The binder covered a largely helical surface of a TetR/AcrR family transcriptional regulator, where a patch of leucine and valine side chains lay among acidic and basic residues. All structures and binding effects described here were predicted by computation, and none was measured experimentally.

Target sequence: MYPYFADKEELKIAVINDFLDSLTEQIKEELQGISGEEALRIYGRKLHELLLIQPRLTRLAFGRIDYSQKEEARNHFKDLVELLENLIEPFTKNDVDVINRARLYRAVIFGYAQNELWGLFKLALVPAQTSFEFTLEEAITTITA

Starting minibinder, 63 residues: NSFAFSLEKLRAILKAKGLRKYLDLFPAQDDDDDDDDDDDIKQLKKLIKAGDEDGFIDWLMQQ

The predicted pose of the binder on its target:
Amino acid sequence: MYPYFADKEELKIAVINDFLDSLTEQIKEELQGISGEEALRIYGRKLHELLLIQPRLTRLAFGRIDYSQKEEARNHFKDLVELLENLIEPFTKNDVDVINRARLYRAVIFGYAQNELWGLFKLALVPAQTSFEFTLEEAITTITA
Amino acid sequence: NSFAFSLEKLRAILKAKGLRKYLDLFPAQDDDDDDDDDDDIKQLKKLIKAGDEDGFIDWLMQQ
Repeated sequence: MYPYFADKEELKIAVINDFLDSLTEQIKEELQGISGEEALRIYGRKLHELLLIQPRLTRLAFGRIDYSQKEEARNHFKDLVELLENLIEPFTKNDVDVINRARLYRAVIFGYAQNELWGLFKLALVPAQTSFEFTLEEAITTITA
Repeated sequence: NSFAFSLEKLRAILKAKGLRKYLDLFPAQDDDDDDDDDDDIKQLKKLIKAGDEDGFIDWLMQQ
């Protein structure tokens, strides 16, 4: 049996790879000529925006995929991460420090977006966007210390 | 926005990756109801014919 499952998986991965590349390219476009904390702010705001305006693609790419088993998709995701690592590097002591700070910043952005996609931030008292801005600034402070 | 997903972009993705089995679904054809297709492929054909981009992404998530 050449599994029809394998063909459908290839189709899914191709769509995911295009989405990942789209995230990276749109963020790069906004970063031209910008560095430091402002670049980190642009990266975080744009990634957050892009994840929310395409909720089905975001769920597809980040909801159930095990990237340890998807080499090609992992390579496309790596481009998005390396873009962030390059922005963080000037604030860091060594390669391990870059990795740790980048993981922190990603966890904040993706975790926040994932809670939003689950509908967890539909409280009337504090708008989700207001708390995102607070959360992002605290994360920037932490990763640039 | 040139970065937004669409069925036209899907066709381009399929061409670039050589996923010929799925590329053959474009353009959508009314008389391609093959009794040998399983239910998932029949559903995919309907989604492409209808231009249902959101339905297509939902279909992918179920695979």

At the start, binder helix 4 laid Phe56, Ile57, Leu60 and Met61 across target Leu11, Val15, Leu57 and Leu60. Lysines in helices 1 and 2 paired with target carboxylates, and aspartates paired with target Lys8 and Arg56. Each trial modified the parent, the best design up to that point. Residues belong to the binder unless marked as the target's.

Trial 1 combined Lys21Ile and Leu60Tyr, and computed binding fell sharply. Lys21 had formed a salt bridge with target Asp7, and Leu60 had nestled into the hydrophobic patch. Lost charge or a bulky, polar ring might have hurt, but no reliable complex emerged to distinguish them.

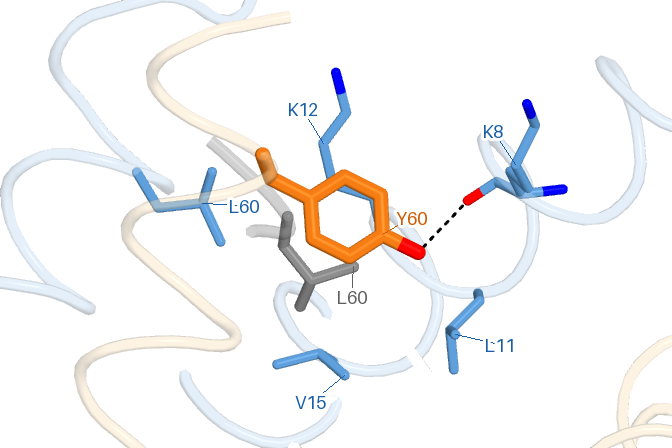
Leu60Tyr is shown with target Lys8, Leu11, Lys12, Val15 and Leu60, with the old side chain gray, the new one orange and target residues blue. In every panel, a dashed line is a polar contact in that particular model; the description keeps to bonds found in a majority of the models.

In trial 2, Leu10Gln and Leu60Met gave much weaker predicted binding. Gln10 lost the leucine's light contact with target Leu11 and Val15, while Met60 kept its hydrophobic partners but lost target Lys12. The binder shifted, and Phe3 left its site.

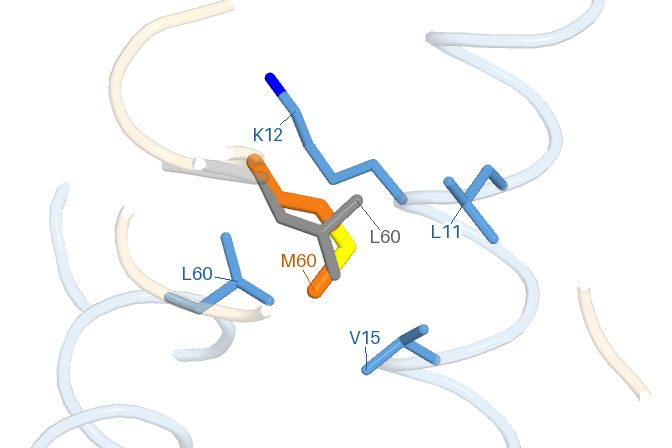
Leu60Met is shown with target Leu11, Lys12, Val15 and Leu60.

Trial 3 introduced Leu19Thr, Asp38Phe and Ile57Asp, and computed binding went far down. The binder's placement became uncertain. Leu19 had rested against target Glu10 and Leu11, and Ile57 against target Arg56, Leu57 and Leu60, so the polar replacements probably sacrificed hydrophobic packing.

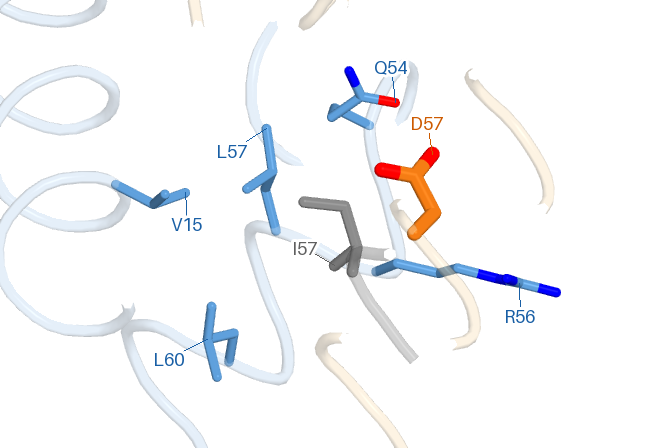
Ile57Asp appears with target Val15, Gln54, Arg56, Leu57 and Leu60.

With Asn1Ser, Leu14Ile and Phe56Gln, the trial 4 design was predicted to bind far more weakly. Phe56 had covered target Leu11 and Val15, whose side chains offer an amide no hydrogen bonds. Without a dependable complex, that explanation stayed tentative.

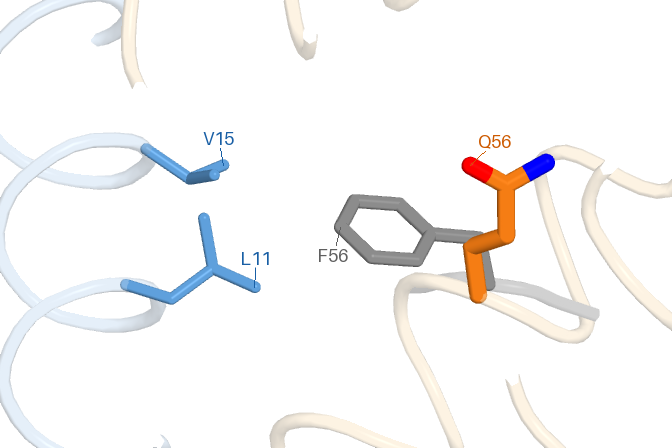
Phe56Gln is shown with target Leu11 and Val15.

Lys9Ile, Ile13Leu and Met61Asn lowered computed binding steeply in trial 5. The binder moved, positions 9 and 13 disengaged, and the salt bridge to target Asp18 disappeared. Where Met61 had reached target Arg56, Arg59, Leu60 and Arg64, the shorter asparagine kept only the leucine.

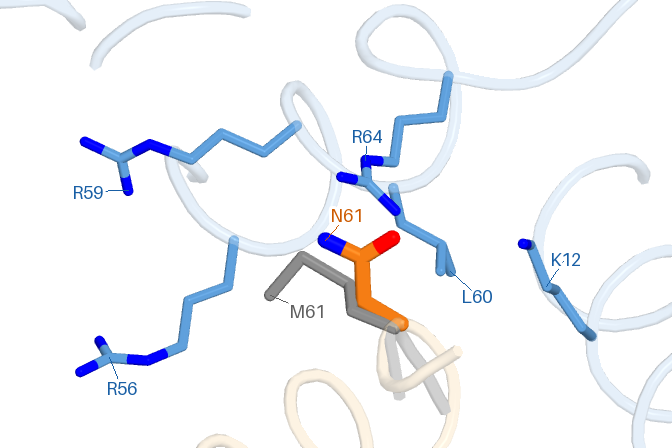
Met61Asn appears with target Lys12, Arg56, Arg59, Leu60 and Arg64.

Trial 6 made Asp40Ala, Met61Phe and Gln63Asp, with a large drop in computed binding. The changes removed a salt bridge to target Lys8 and put a rigid ring where flexible methionine had fitted. The new contacts could not be established.

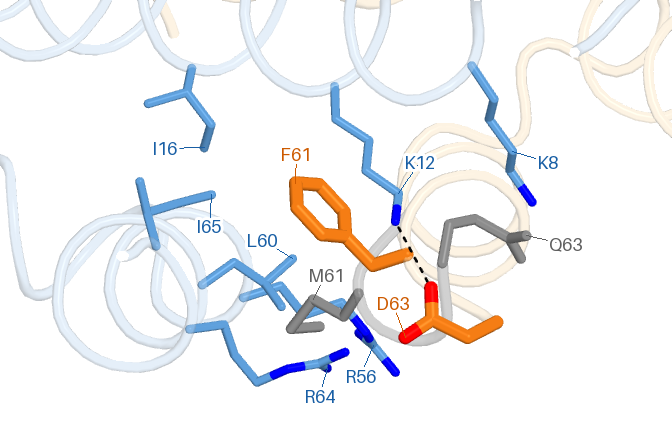
Met61Phe and Gln63Asp appear with target residues including Lys8, Lys12, Arg56 and Leu60.

Trial 7 paired Lys9Arg with Ala16Lys, and computed binding went up. Arg9 kept the salt bridge to target Asp18, perhaps with better geometry through its broad guanidinium group. Position 16 made no lasting target contact before or after, though a contribution could not be excluded. Both changes entered the parent.

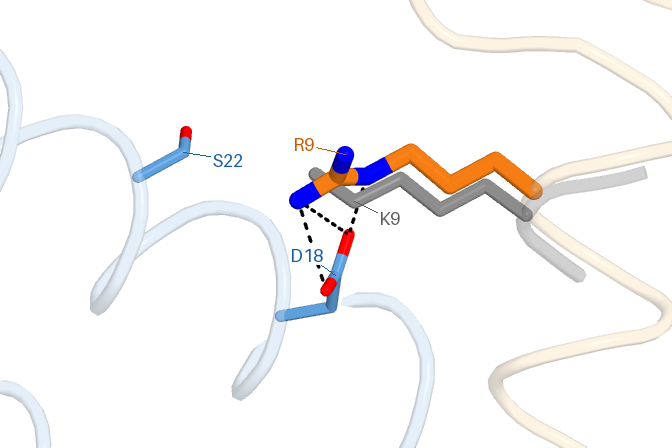
Lys9Arg is shown with target Asp18 and Ser22.

Ser2Gln, Asp38Met and Met61Ile weakened predicted binding in trial 8. Ile61 kept the methionine's packing partners, but Ile13 lost target Ala14, and Leu19 lost target Glu10 and Leu11. The branched isoleucine may have seated differently, although both loop changes also removed light contacts.

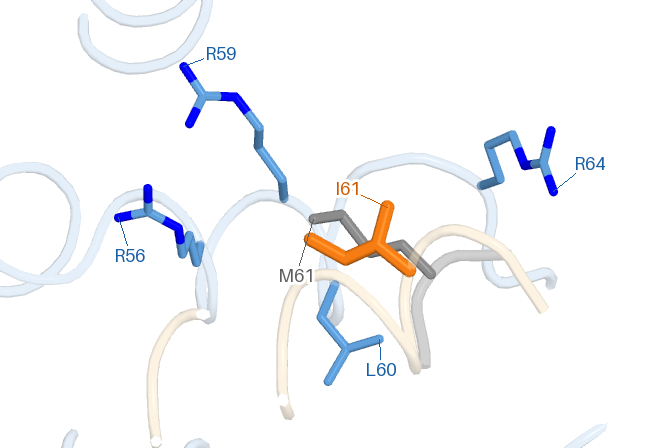
Met61Ile appears with target Arg56, Arg59, Leu60 and Arg64.

In trial 9, Asn1Gln, Ala4Ser and Arg9Lys sent computed binding far down. Lys9 still paired with target Asp18, while Phe5, Asp40 and Trp59 each lost some packing. Together with trial 7, this suggested a preference for arginine, although neither trial isolated it.

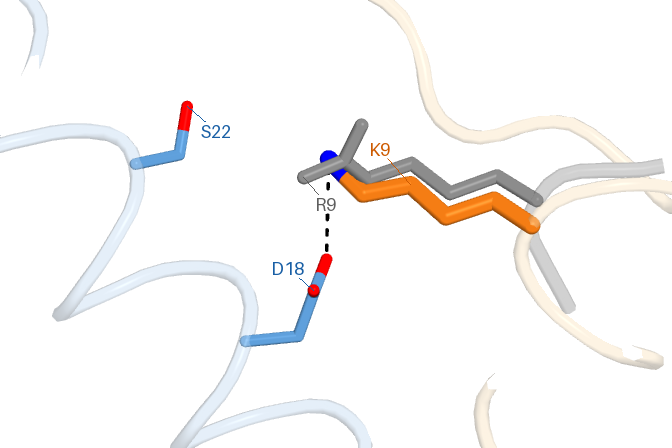
Arg9Lys is shown with target Asp18 and Ser22.

Trial 10 brought Arg9Asn, Ile13Tyr and Asp58Glu, and the design was predicted to bind much more weakly. Glu58 preserved the salt bridge to target Arg56, but the binder shifted, positions 9 and 13 lost target Asp18, and Lys17 parted from target Glu72. Disengagement of helix 1 seemed the likelier cause.

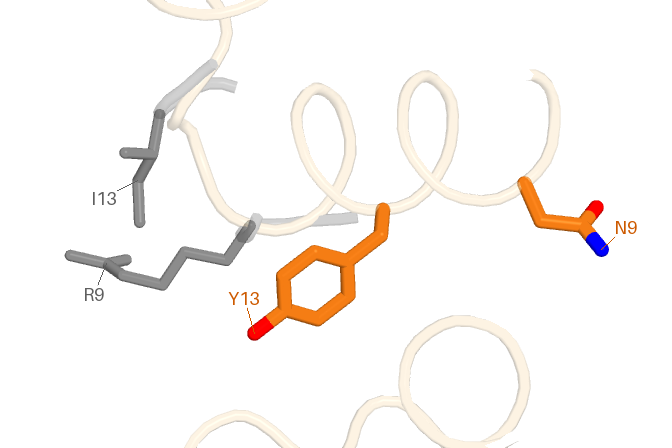
Ile13Tyr and Arg9Asn are shown with the old binder laid onto the new pose.

Ala4Leu, Asp40Pro and Phe56Ile left computed binding about level in trial 11. Pro40 traded the salt bridge with target Lys8 for packing against target Tyr4, and Ile56 lost target Leu11 and Val15. Added packing, including Leu4 against target Gln54, may have compensated. The parent was retained.

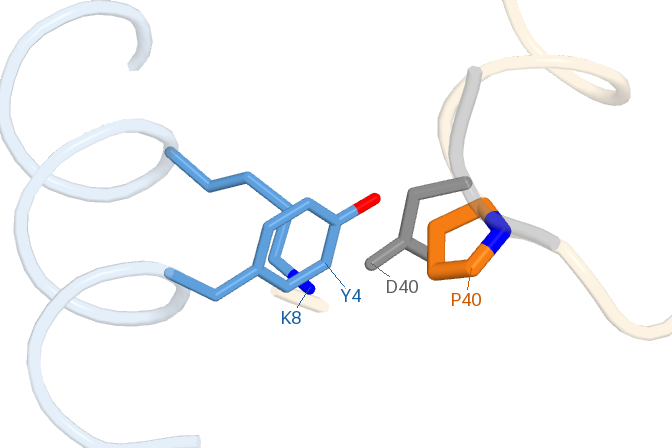
Asp40Pro appears with target Tyr4 and Lys8.

Trial 12 combined Asn1Arg and Leu19Gln, and computed binding dropped greatly. Arg1 found no stable partner. Gln19 hydrogen-bonded to target Glu10 but gave up the leucine's packing against target Glu10 and Leu11, apparently a poor exchange.

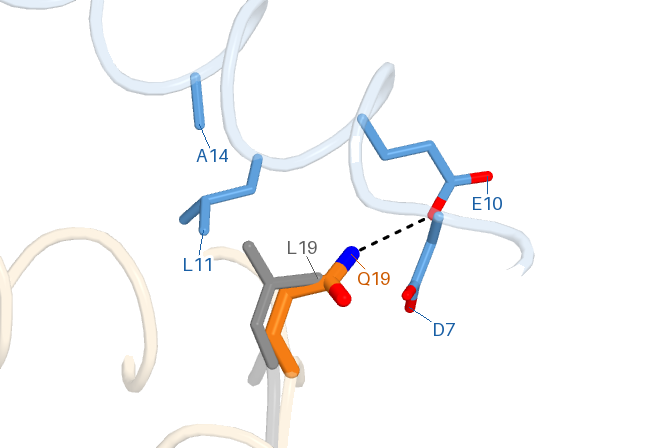
Leu19Gln is shown with target Asp7, Glu10, Leu11 and Ala14.

With Ser2Pro, Phe3Tyr and Asp54Ala, the trial 13 design was predicted to bind more tightly. The parent's Phe3 had touched only target Gln26, whereas Tyr3 lay along target Ser22, Glu25, Gln26 and Glu29, hydrogen-bonding to the last, presumably through its hydroxyl. Pro2 made no persistent contact, and Ala54 stayed against target Arg56 without the salt bridge. Tyrosine offered a plausible but unisolated explanation, and all three changes were carried forward.

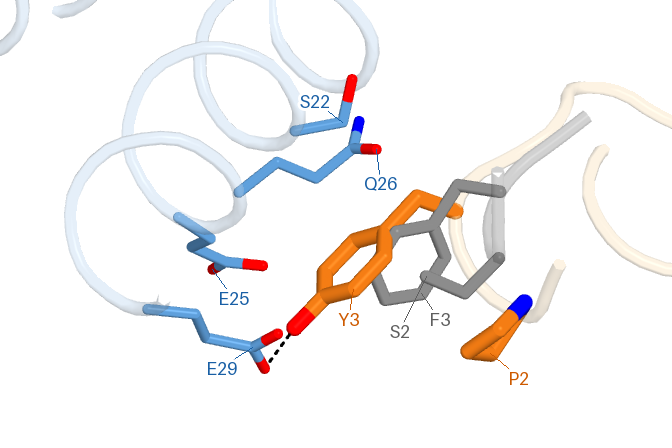
Phe3Tyr and Ser2Pro appear with target Ser22, Glu25, Gln26 and Glu29.

In trial 14, Tyr22Phe and Asp35Glu lowered computed binding. Phe22 kept target Asp7 and Leu11 and added target Glu10, while position 35 stayed off the interface. A ring without a hydroxyl may have suited this acidic edge less well.

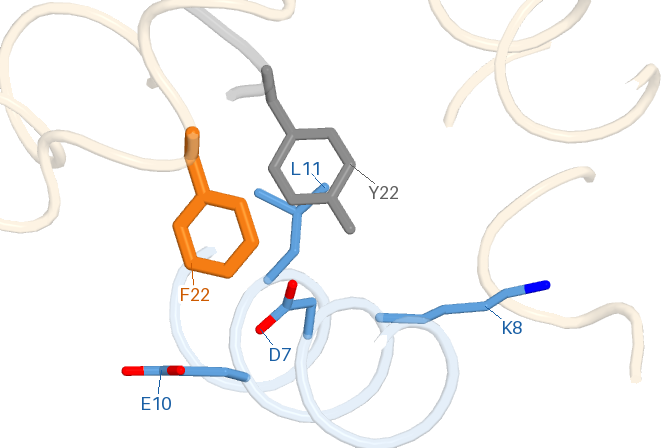
Tyr22Phe is shown with target Asp7, Lys8, Glu10 and Leu11.

Trial 15 joined Tyr22Phe with Asp30Gln and Gln62Glu, and computed binding went down. Phe22 packed as in trial 14, and Gln30 had no steady partner. Glu62 gained a backbone hydrogen bond to target Lys8, but Ile13, Leu19 and Asp40 lost some packing.

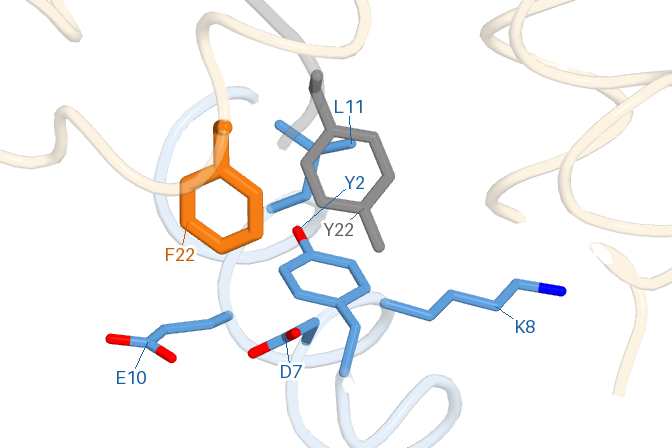
Tyr22Phe appears with target Tyr2, Asp7, Lys8, Glu10 and Leu11.

Tyr22Phe and Gln62Glu gave weaker predicted binding in trial 16. Both residues repeated their trial 15 contacts. All three Phe22 designs lost Asp40's packing against target Lys8, and their shared decline implicated the missing hydroxyl, although Tyr22Phe was never tried alone.

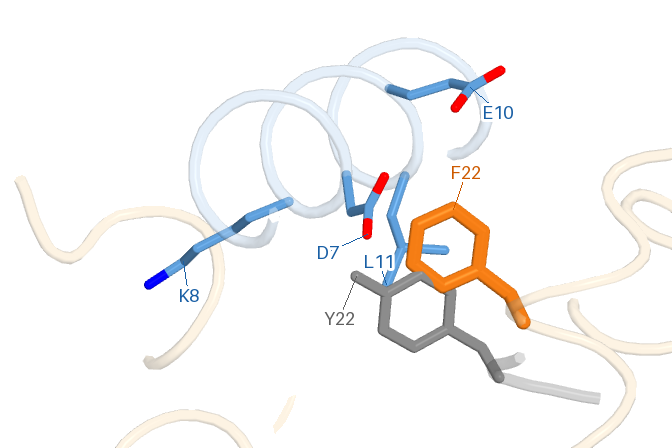
Tyr22Phe is drawn with target Asp7, Lys8, Glu10 and Leu11.

Trial 17 made Arg9Met and Leu14Val, and computed binding fell steeply. The binder could not be placed reliably. Leu14 had only grazed target Leu11, so the likelier problem was that neutral methionine could not form arginine's salt bridge to target Asp18.

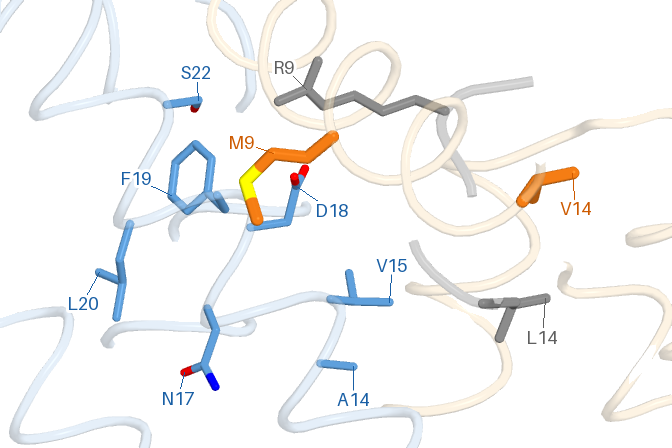
Arg9Met and Leu14Val are laid onto the earlier design's pose, with target residues including Ala14, Val15, Asp18 and Ser22.

After Arg20Lys and Asp36Gly in trial 18, computed binding was essentially unchanged. Neither position held a lasting target contact before or after, and the parent was kept.

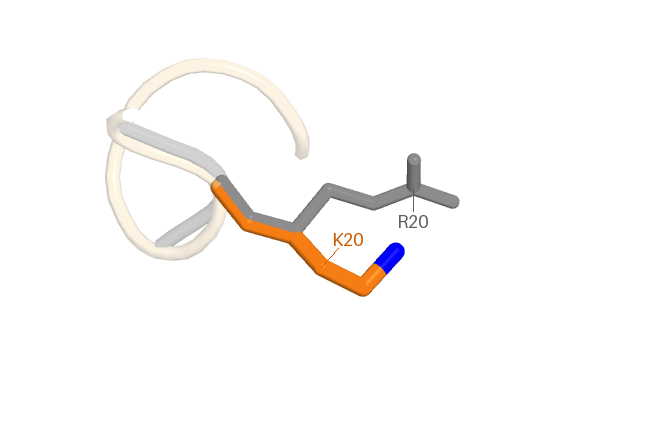
Arg20Lys is shown with no target residue close enough to draw.

Trial 19 introduced Asn1Ser, Ala54Gln and Phe56Leu, and the design was predicted to bind far more weakly. Gln54 gained a hydrogen bond to target Arg56, but Leu56 lost target Leu11 and Val15, and Tyr3 moved from target Glu29 toward target Asp18. Because trial 11 had tolerated lost contacts at position 56, the displaced tyrosine may have mattered too.

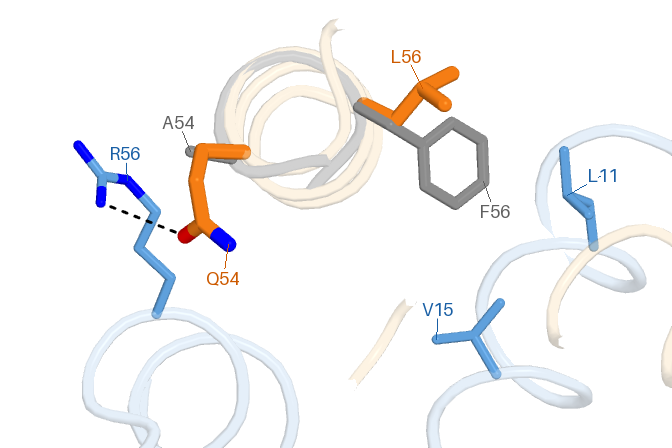
Ala54Gln and Phe56Leu appear with target Leu11, Val15 and Arg56.

The best design came from trial 13. It carried Ser2Pro, Phe3Tyr, Lys9Arg, Ala16Lys and Asp54Ala, had a confidently modelled interface, and was predicted to bind far more tightly than the start.

Final sequence: NPYAFSLERLRAILKKKGLRKYLDLFPAQDDDDDDDDDDDIKQLKKLIKAGDEAGFIDWLMQQ

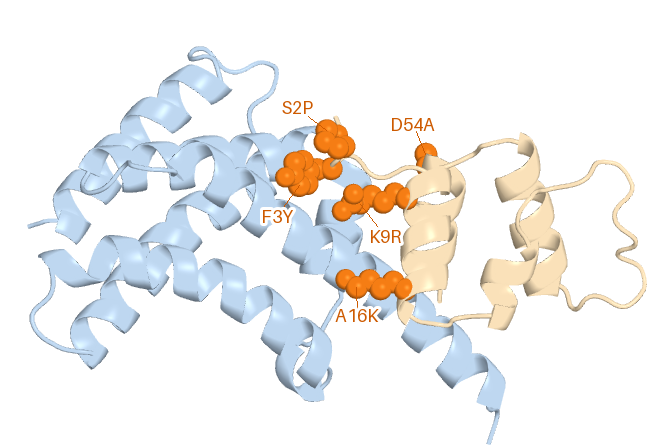
The final complex is shown with the target pale blue, the binder pale orange and side chains that differ from the start as orange spheres.

The predictions, all drawn from combined changes, favored a hydrophobic helix 4 face of Phe56, Ile57, Trp59, Leu60 and Met61 over the target's leucine and valine patch, supported by nonpolar Ile13 and Leu19. Around it they favored arginine at position 9 against target Asp18, and tyrosines at positions 3 and 22 beside target Glu29 and Asp7, respectively. Lys17, Lys21, Asp40 and Asp58 supplied complementary charges, whereas position 54 did not need its salt bridge. The changes to avoid, by these predictions, were neutral residues at position 9, polar replacements for hydrophobic contacts, reshaped side chains at positions 60 and 61, and removal of the Tyr22 hydroxyl.